# Editing a minibinder against an exoribonuclease phosphorolytic domain-containing protein

The target is an exoribonuclease phosphorolytic domain-containing protein from Strongyloidea, possibly just one domain of it.

Target sequence: MLDMVVAAHIARTTSGEFVVDPRKSQITDGCSECTLALMPNQNQIVCCDIRGGHLTSTEIEELITFATEKSMKLYPVLRKALLATISMQEGSAC

Starting minibinder: SDELYEKIELAREIAAIILRQLNLPDVSKDDVRVIDIEANDDYIRVRLRARDGREIDVELEDGRIRIFFEPAN

Folding the sequences together gives this model.
């Protein structure tokens, strides 16, 4: 099993709604953004970067928890895509 | 000042939040110790040590929070 770093980019709107992988138009004044990178096989956070807004500690916890959850859910999808790519390359070689 | 104290306390809360996410669900800010502070007018970096010896840096700079782990000693 390869070690992978998986990252999620999350915006929290002024109404408290979370947006995964936001476009620039979805990021308005007062919004907060979080980028969180982790290594799922090691169950380890590599770094977290939070920008914008004026967040309370409770709101910061909600944002980090959401970003962690989304990062962890991305890993199986990315792993499956990598394995499918490897299988296609091997089939082509035949 | 009161502003510096508040930022240091926020850094401890953030460190506890990060530690709780994956491996240490019972950690509170009381379980992390400040071991270094670097600060100027617009910037503070707080290095914190958890009970298990892991060190976490929290950087607070106008509107931005950055968190990363330091290698264990």
């Amino acid at each position: 099993m390869l070690d992978m770093v998986v990252a999620a980019h999350i915006a929290r709107t002024t109404s408290g709604e979370f947006v995964v992988d936001p476009r620039k138009s979805q990021i308005t004044d007062g919004c907060s953004e979080c980028t969180l990178a982790l290594m799922p096989n090691q169950n380890q956070i590599v770094c977290c970067d939070i920008r914008g807004g004026h967040l309370t500690s409770t709101e910061i916890e909600e944002l980090i928890t959401f970003a962690t959850e989304k990062s962890m859910k991305l890993y199986p999808v990315l792993r499956k895509a990598l394995l499918a790519t490897i299988s296609m390359q091997e089939g082509s070689a035949c | 000042s009161d502003e510096l104290y508040e930022k240091i306390e926020l850094a401890r809360e953030i460190a506890a939040i990060i530690l709780r996410q994956l491996n240490l669900p019972d950690v509170s800010k009381d379980d992390v110790r400040v071991i270094d502070i670097e600060a100027n007018d617009d910037y503070i970096r707080v290095r914190l040590r958890a009970r298990d010896g892991r060190e976490i840096d929290v950087e607070l700079e106008d509107g931005r929070i950055r968190i990363f782990f330091e290698p264990a000693n």

All structures and effects on binding described here are computed, not measured, and may be mistaken.

## The binder's helix and nearby positions

What does L10I/Q21E/L22A do to the starting design, our first template? Binder Leu10 grazes target Ser57 and Ile60, Gln21 lies against target Ile64, Thr65 and Thr68 with a hydrogen bond to Thr65, and Leu22 covers target Asn43, Gln44 and Ile45.

The variant is far less likely to bind, by the model, which cannot place it reliably. A new charge beside a nonpolar patch and the loss of leucine's bulk could both contribute.

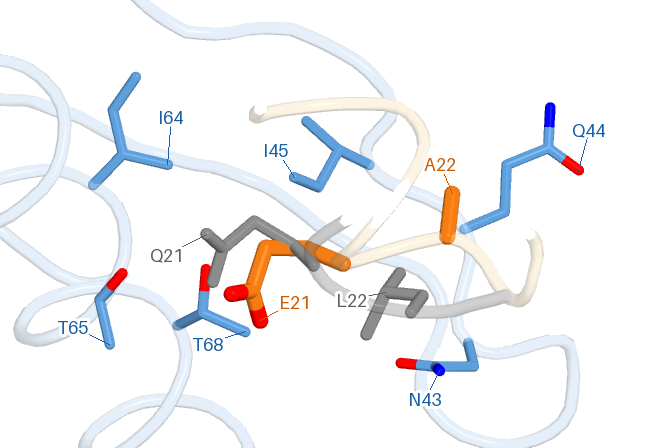
Q21E and L22A near target Asn43, Ile45, Ile64 and Thr65, with old side chains in gray, new ones in orange and target residues in blue. In every panel, a dashed line is a polar contact in that particular model; the text counts only contacts that most of the models share.

How does L22W/I67F fare? Besides its side-chain contacts, binder Leu22 bonds through its backbone to target Asn43, while binder Ile67 rests on target Cys48 and pairs with its backbone.

It ranks lower. Trp22 touches the same target stretch without the hydrogen bond, and Phe67 also reaches target Ile64, but binder Ile14, Ile18 and Gln21 lose contacts with target Ile60 or Ile64. One or both rings may prop the binder's helix away.

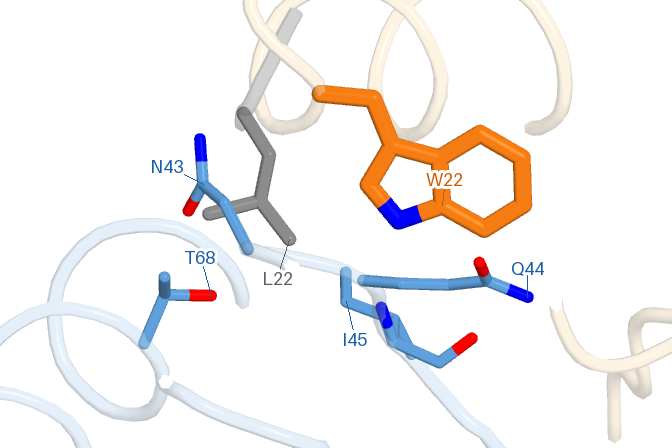
L22W beside target Asn43, Gln44, Ile45 and Thr68.

What about I17L/Q21L/N23K? Binder Ile17 sits against target Glu61 and Ile64, Gln21 hydrogen-bonds to target Thr65, and Asn23 to target Asn43.

The modelled interface deteriorates sharply, leaving no dependable arrangement to inspect. Leucine cannot replace Gln21's side-chain hydrogen bond, but any of these edits could be responsible.

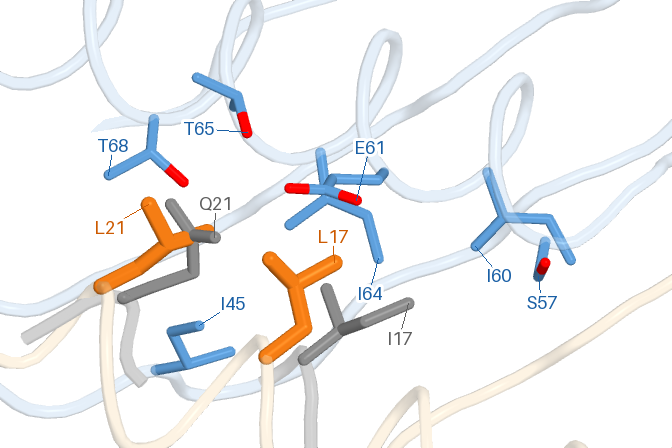
Q21L and I17L near target Glu61, Ile64, Thr65 and Thr68.

## The pairing strand and the loops

Can proline stand in for binder Arg64? This step, R64P, replaces a strand residue that forms a salt bridge with target Asp49 and leans on target Arg51.

The variant scores far below the template, and its position on the target is uncertain. Proline removes the charge and restricts the backbone, probably distorting the binder strand that pairs with the target's.

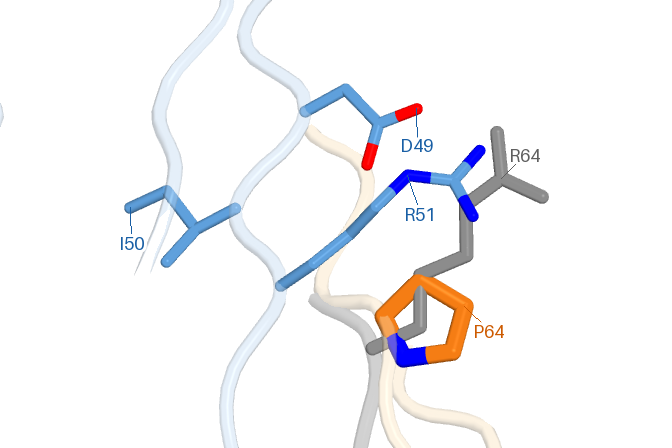
R64P opposite target Asp49, Ile50 and Arg51.

What follows from Q21I/G63L/I65K? Binder Gln21 bonds to target Thr65. Binder Gly63 and Ile65 make backbone hydrogen bonds with target Gly52 and Ile50, respectively, and Ile65 also touches target Ile60.

Binding becomes much less likely, by the model, and no trustworthy complex emerges. Lysine would bring charge into a nonpolar spot, leucine may not suit glycine's loop, and isoleucine lacks glutamine's amide. Their effects cannot be separated.

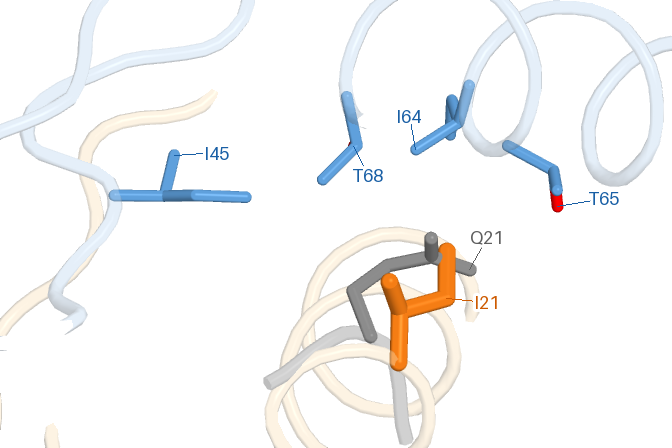
Q21I near target Ile45, Ile64, Thr65 and Thr68.

Does D41P matter, given that binder Asp41 lies in a loop with no lasting target contact?

The design ranks about level with the template, which is retained. Pro41 also stays clear of the target, so this loop seems to tolerate it.

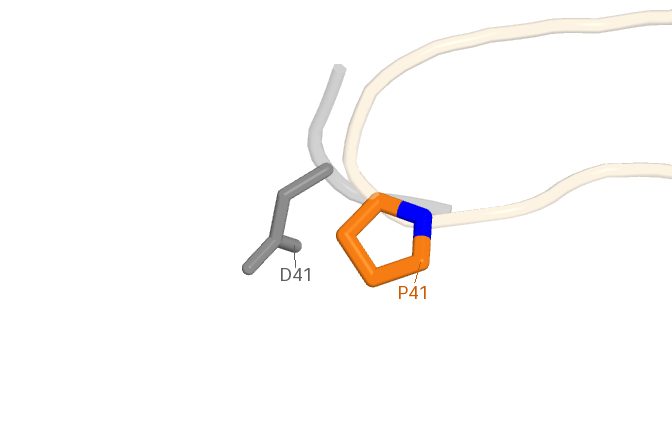
D41P, with no target residue close enough to be drawn.

What happens with I67T, where binder Ile67 lies against target Cys48 and pairs with its backbone?

The modelled interface improves, and this design becomes the template. Thr67 keeps the pairing and adds a side-chain hydrogen bond to the Cys48 backbone. Binder Ile18 now reaches Cys48 too, though binder Ile14 loosens from target Ile60. The new bond could help, but so could simply having a smaller side chain here.

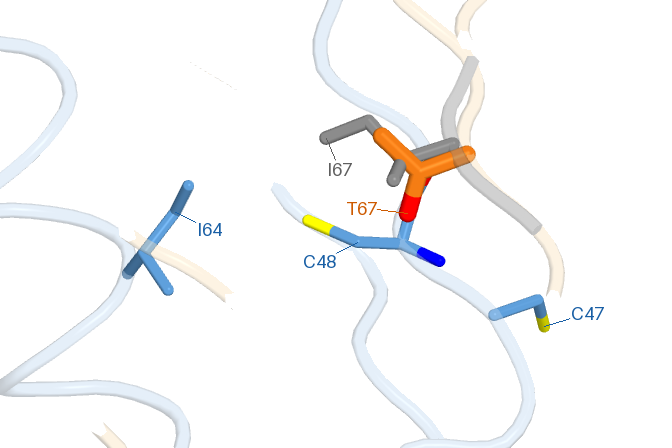
I67T beside target Cys47, Cys48 and Ile64.

## The face presented to the target's helix and strands

How does the new template take E13F/I14H? Binder Glu13 hydrogen-bonds to target Ser57, and binder Ile14 only brushes target Ile60.

The variant ranks far lower. Phe13 touches Ser57 without bonding to it, and His14 meets target Ile50 and Ile64. Binder Phe68 gains contact with target Cys47, but binder Ile65 leaves target Ile60 and Thr67 loses its side-chain bond. A polar ring among isoleucines may disturb the fit, although Phe13 could share the blame.

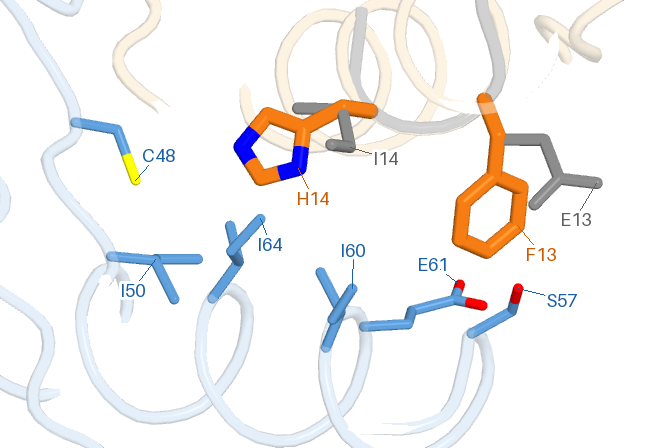
I14H and E13F near target Ile50, Ser57, Ile60 and Ile64.

What comes of I18L/L22M/A72P? Binder Ile18 touches target Ile45, Cys48 and Ile64. Binder Leu22 bonds to target Asn43 and contacts Gln44, Ile45, Thr68 and Met72, while binder Ala72 has no regular partner.

This design scores above the template and replaces it. Leu18 keeps Ile45 and Ile64, Met22 keeps Gln44 and Ile45, and Pro72 stays off the target. Binder Ile65 gains target Ile50 and Phe68 gains target Cys47, while bonds to target Asn43 disappear. The reshaped nonpolar face may let the strand settle closer, but no single edit can be credited.

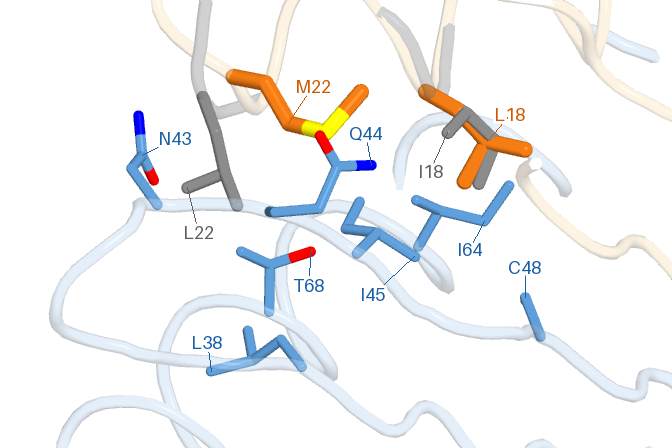
L22M and I18L near target Gln44, Ile45, Cys48 and Ile64.

Where does I17Q/R64F/F69L lead? Binder Ile17 contacts target Glu61 and Ile64. Binder Arg64 bridges to target Asp49, close to the like-charged Arg51, and binder Phe69 rests on target Ile45 while pairing with the Val46 backbone.

The result is less likely to bind, by the model. Gln17 bonds to the backbone of target Ser57 but gives up Ile64. Phe64 touches Asp49 and Arg51 with no salt bridge, and Leu69 preserves the old contacts. The lost nonpolar contact or charge pair probably outweighs the gains.

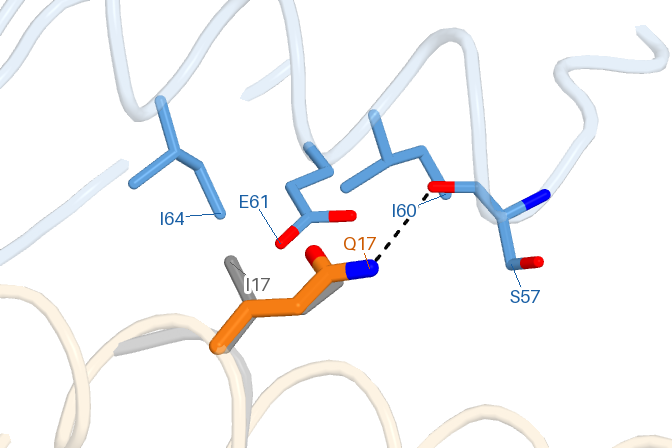
I17Q near target Ser57, Ile60, Glu61 and Ile64.

## Around target Ile45 and Cys48

What does F69L do alone, replacing the binder ring that lies on target Ile45?

The modelled interface holds steady, and the template stays. Leu69 keeps the Ile45 contact and the pairing with target Val46, and binder Asn23 bonds to target Asn43. This points to I17Q, R64F or both as the cause of the previous decline.

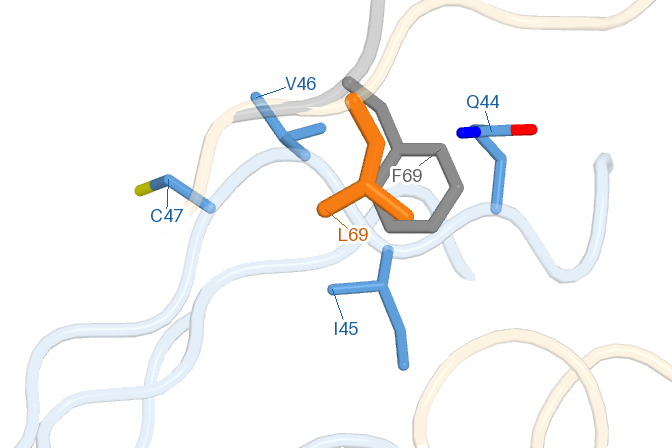
F69L beside target Gln44, Ile45, Val46 and Cys47.

And F69I, at the same binder position facing target Ile45?

It too scores about even and is not adopted. Ile69 makes the same contacts as leucine, and the Asn23 bond appears again. An aromatic ring seems unnecessary for covering Ile45.

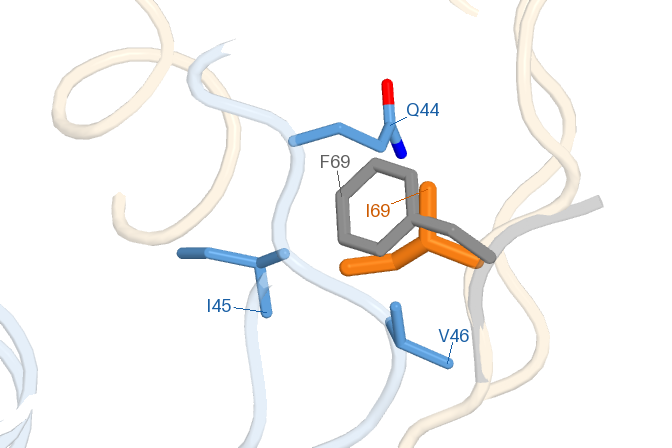
F69I beside target Gln44, Ile45 and Val46.

How does I17N/L18A/R20H turn out? Binder Ile17 and Leu18 together cover target Ile45, Glu61 and Ile64, and binder Arg20 forms a salt bridge with Glu61.

It ranks far lower, and the model finds no convincing placement. Removing nonpolar bulk and a charge pair together plausibly leaves the helix too little to hold on with.

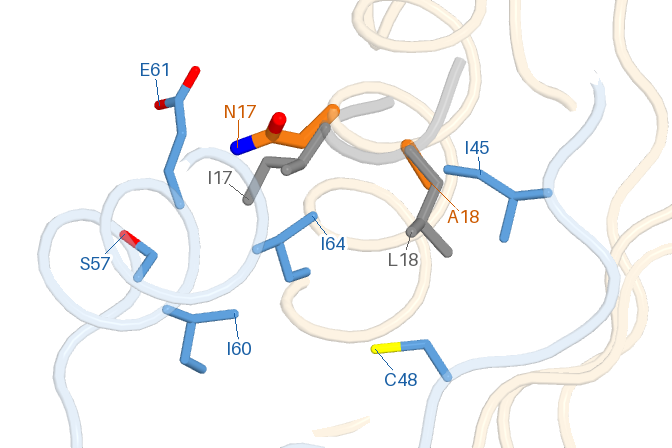
I17N and L18A, with the variant laid onto the template's pose, near target Ile45, Glu61 and Ile64.

What is the effect of T67W? Binder Thr67 bonds to the backbone of target Cys48 through both its own backbone and its hydroxyl.

The modelled interface deteriorates greatly. Trp67 keeps the pairing and spreads across target Ile45, Cys47 and Cys48, but the hydroxyl bond is gone. Binder Ile65 also loses target Ile50, and binder Arg54 loses its bond to target Gln44. The ring is probably too large, which fits the earlier variant carrying Phe67.

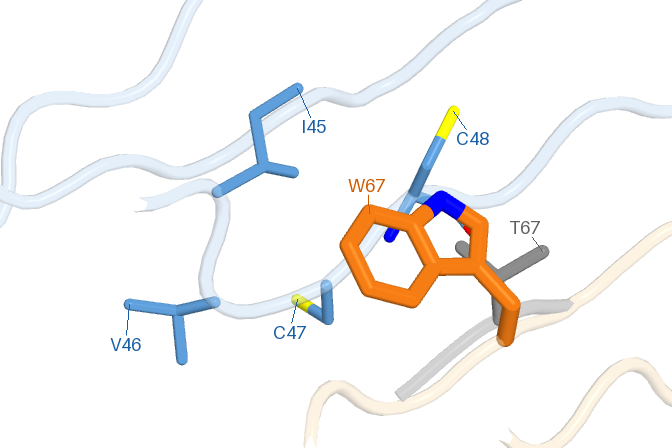
T67W against target Ile45, Val46, Cys47 and Cys48.

Does F68H change anything, where binder Phe68 touches target Cys47?

The variant is about as likely to bind, by the model, so the template stands. His68 touches Cys47 as well, suggesting that this spot accepts a more polar ring.

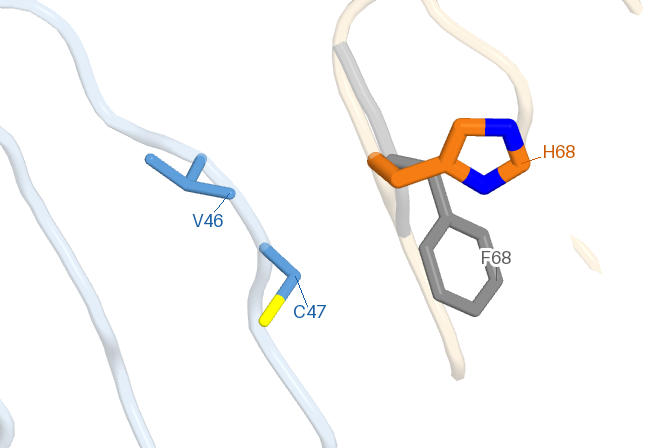
F68H beside target Val46 and Cys47.

What about V32F/T67V? Binder Val32 has no consistent target contact, while Thr67 offers its hydroxyl to the backbone of target Cys48.

The pair ranks alongside the template and is not kept. Phe32 stays off the target, and Val67 retains only the backbone pairing. Binder Ile14, Leu18 and Met22 pick up target Ile60, Cys48 and Asn43, respectively, perhaps making up for the missing bond.

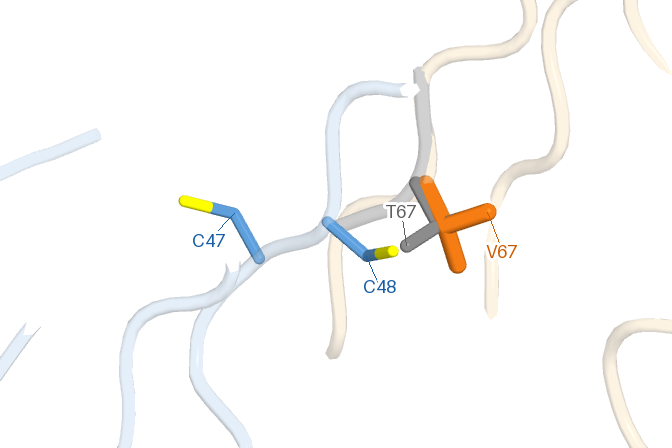
T67V near target Cys47 and Cys48, in the variant that also carries V32F.

How does T67V behave by itself, removing the binder hydroxyl that bonds to target Cys48?

It scores much the same, and threonine remains. The backbone pairing persists and binder Leu18 again reaches Cys48. Valine is close to threonine in size, so the earlier gain over isoleucine probably owes more to compactness than to the hydrogen bond.

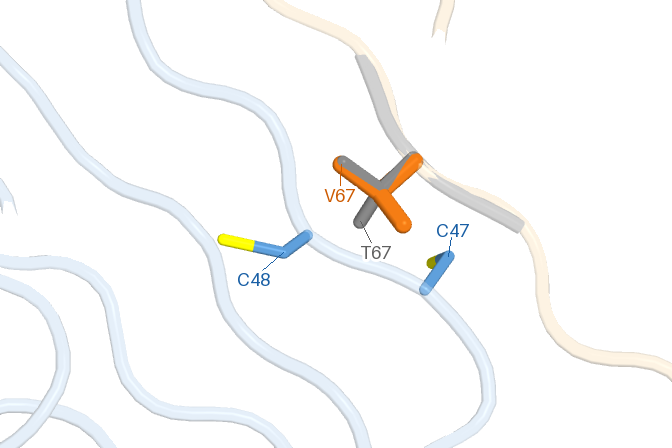
T67V alone, beside target Cys47 and Cys48.

## The ends of the binder's helix and strand

What results from Q21N/F69I? Binder Gln21 touches target Ile45, Ile64 and Thr65 and hydrogen-bonds to Thr65, while binder Phe69 lies on target Ile45.

The design ranks higher and becomes the template. Asn21 keeps the Thr65 bond and now rests against target Thr68, and Ile69 preserves phenylalanine's contacts. Since F69I alone made little difference, Q21N is the likelier source of the gain. Its shorter amide may make the same bond with less crowding.

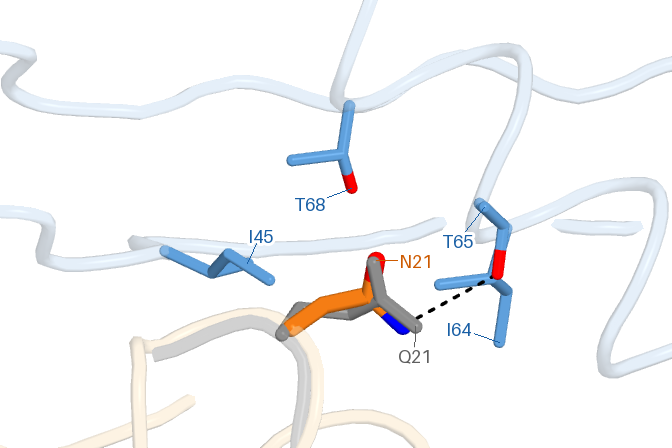
Q21N near target Ile45, Ile64, Thr65 and Thr68.

How does E13H/R64Y/I69Y compare? Binder Glu13 sits near the like-charged target Glu61, Arg64 bridges to target Asp49, and Ile69 covers target Ile45.

It scores far below the template. His13 touches target Ser57, Tyr64 touches Arg51 but loses Asp49, and Tyr69 shifts from Ile45 to target Gln44 and Val46. Losing the salt bridge and uncovering Ile45 may cost more than any relief from charge repulsion.

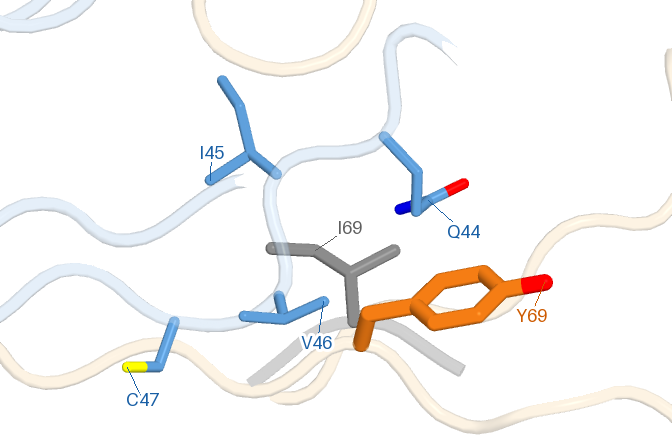
I69Y near target Gln44, Ile45, Val46 and Cys47.

## What the target asks of a binder

The best design carries I18L/Q21N/L22M/I67T/F69I/A72P. It ranks far higher than the starting design, and its interface is predicted with confidence.

Final sequence: SDELYEKIELAREIAAILLRNMNLPDVSKDDVRVIDIEANDDYIRVRLRARDGREIDVELEDGRIRTFIEPPN

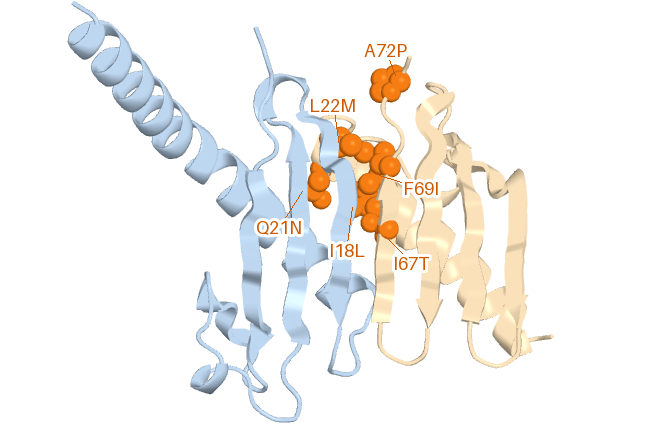
The final complex, with the target in pale blue, the binder in pale orange and side chains that differ from the start as orange spheres.

The predictions favor a binder strand that extends the target's sheet, with binder positions 63, 65, 67 and 69 bonding to the backbones of target Gly52, Ile50, Cys48 and Val46. Along it they favor arginine at 64 for target Asp49, isoleucine at 65 for target Ile50 and Ile60, and a compact threonine or valine at 67. Position 68 accepts phenylalanine or histidine, and 69 accepts phenylalanine, leucine or isoleucine against target Ile45.

On the binder's helix, they favor nonpolar side chains at 17, 18 and 22 to cover target Ile45 and Ile64, arginine at 20 for target Glu61, and a short neutral amide at 21 for target Thr65. Much of this helix evidence comes from combined edits, so it is less certain position by position.

The clearest things to avoid, by the model, are proline at binder position 64 and a bulky ring at 67. Variants that put polar or charged residues into the nonpolar face, stripped away its bulk or gave up the salt bridges also ranked lower.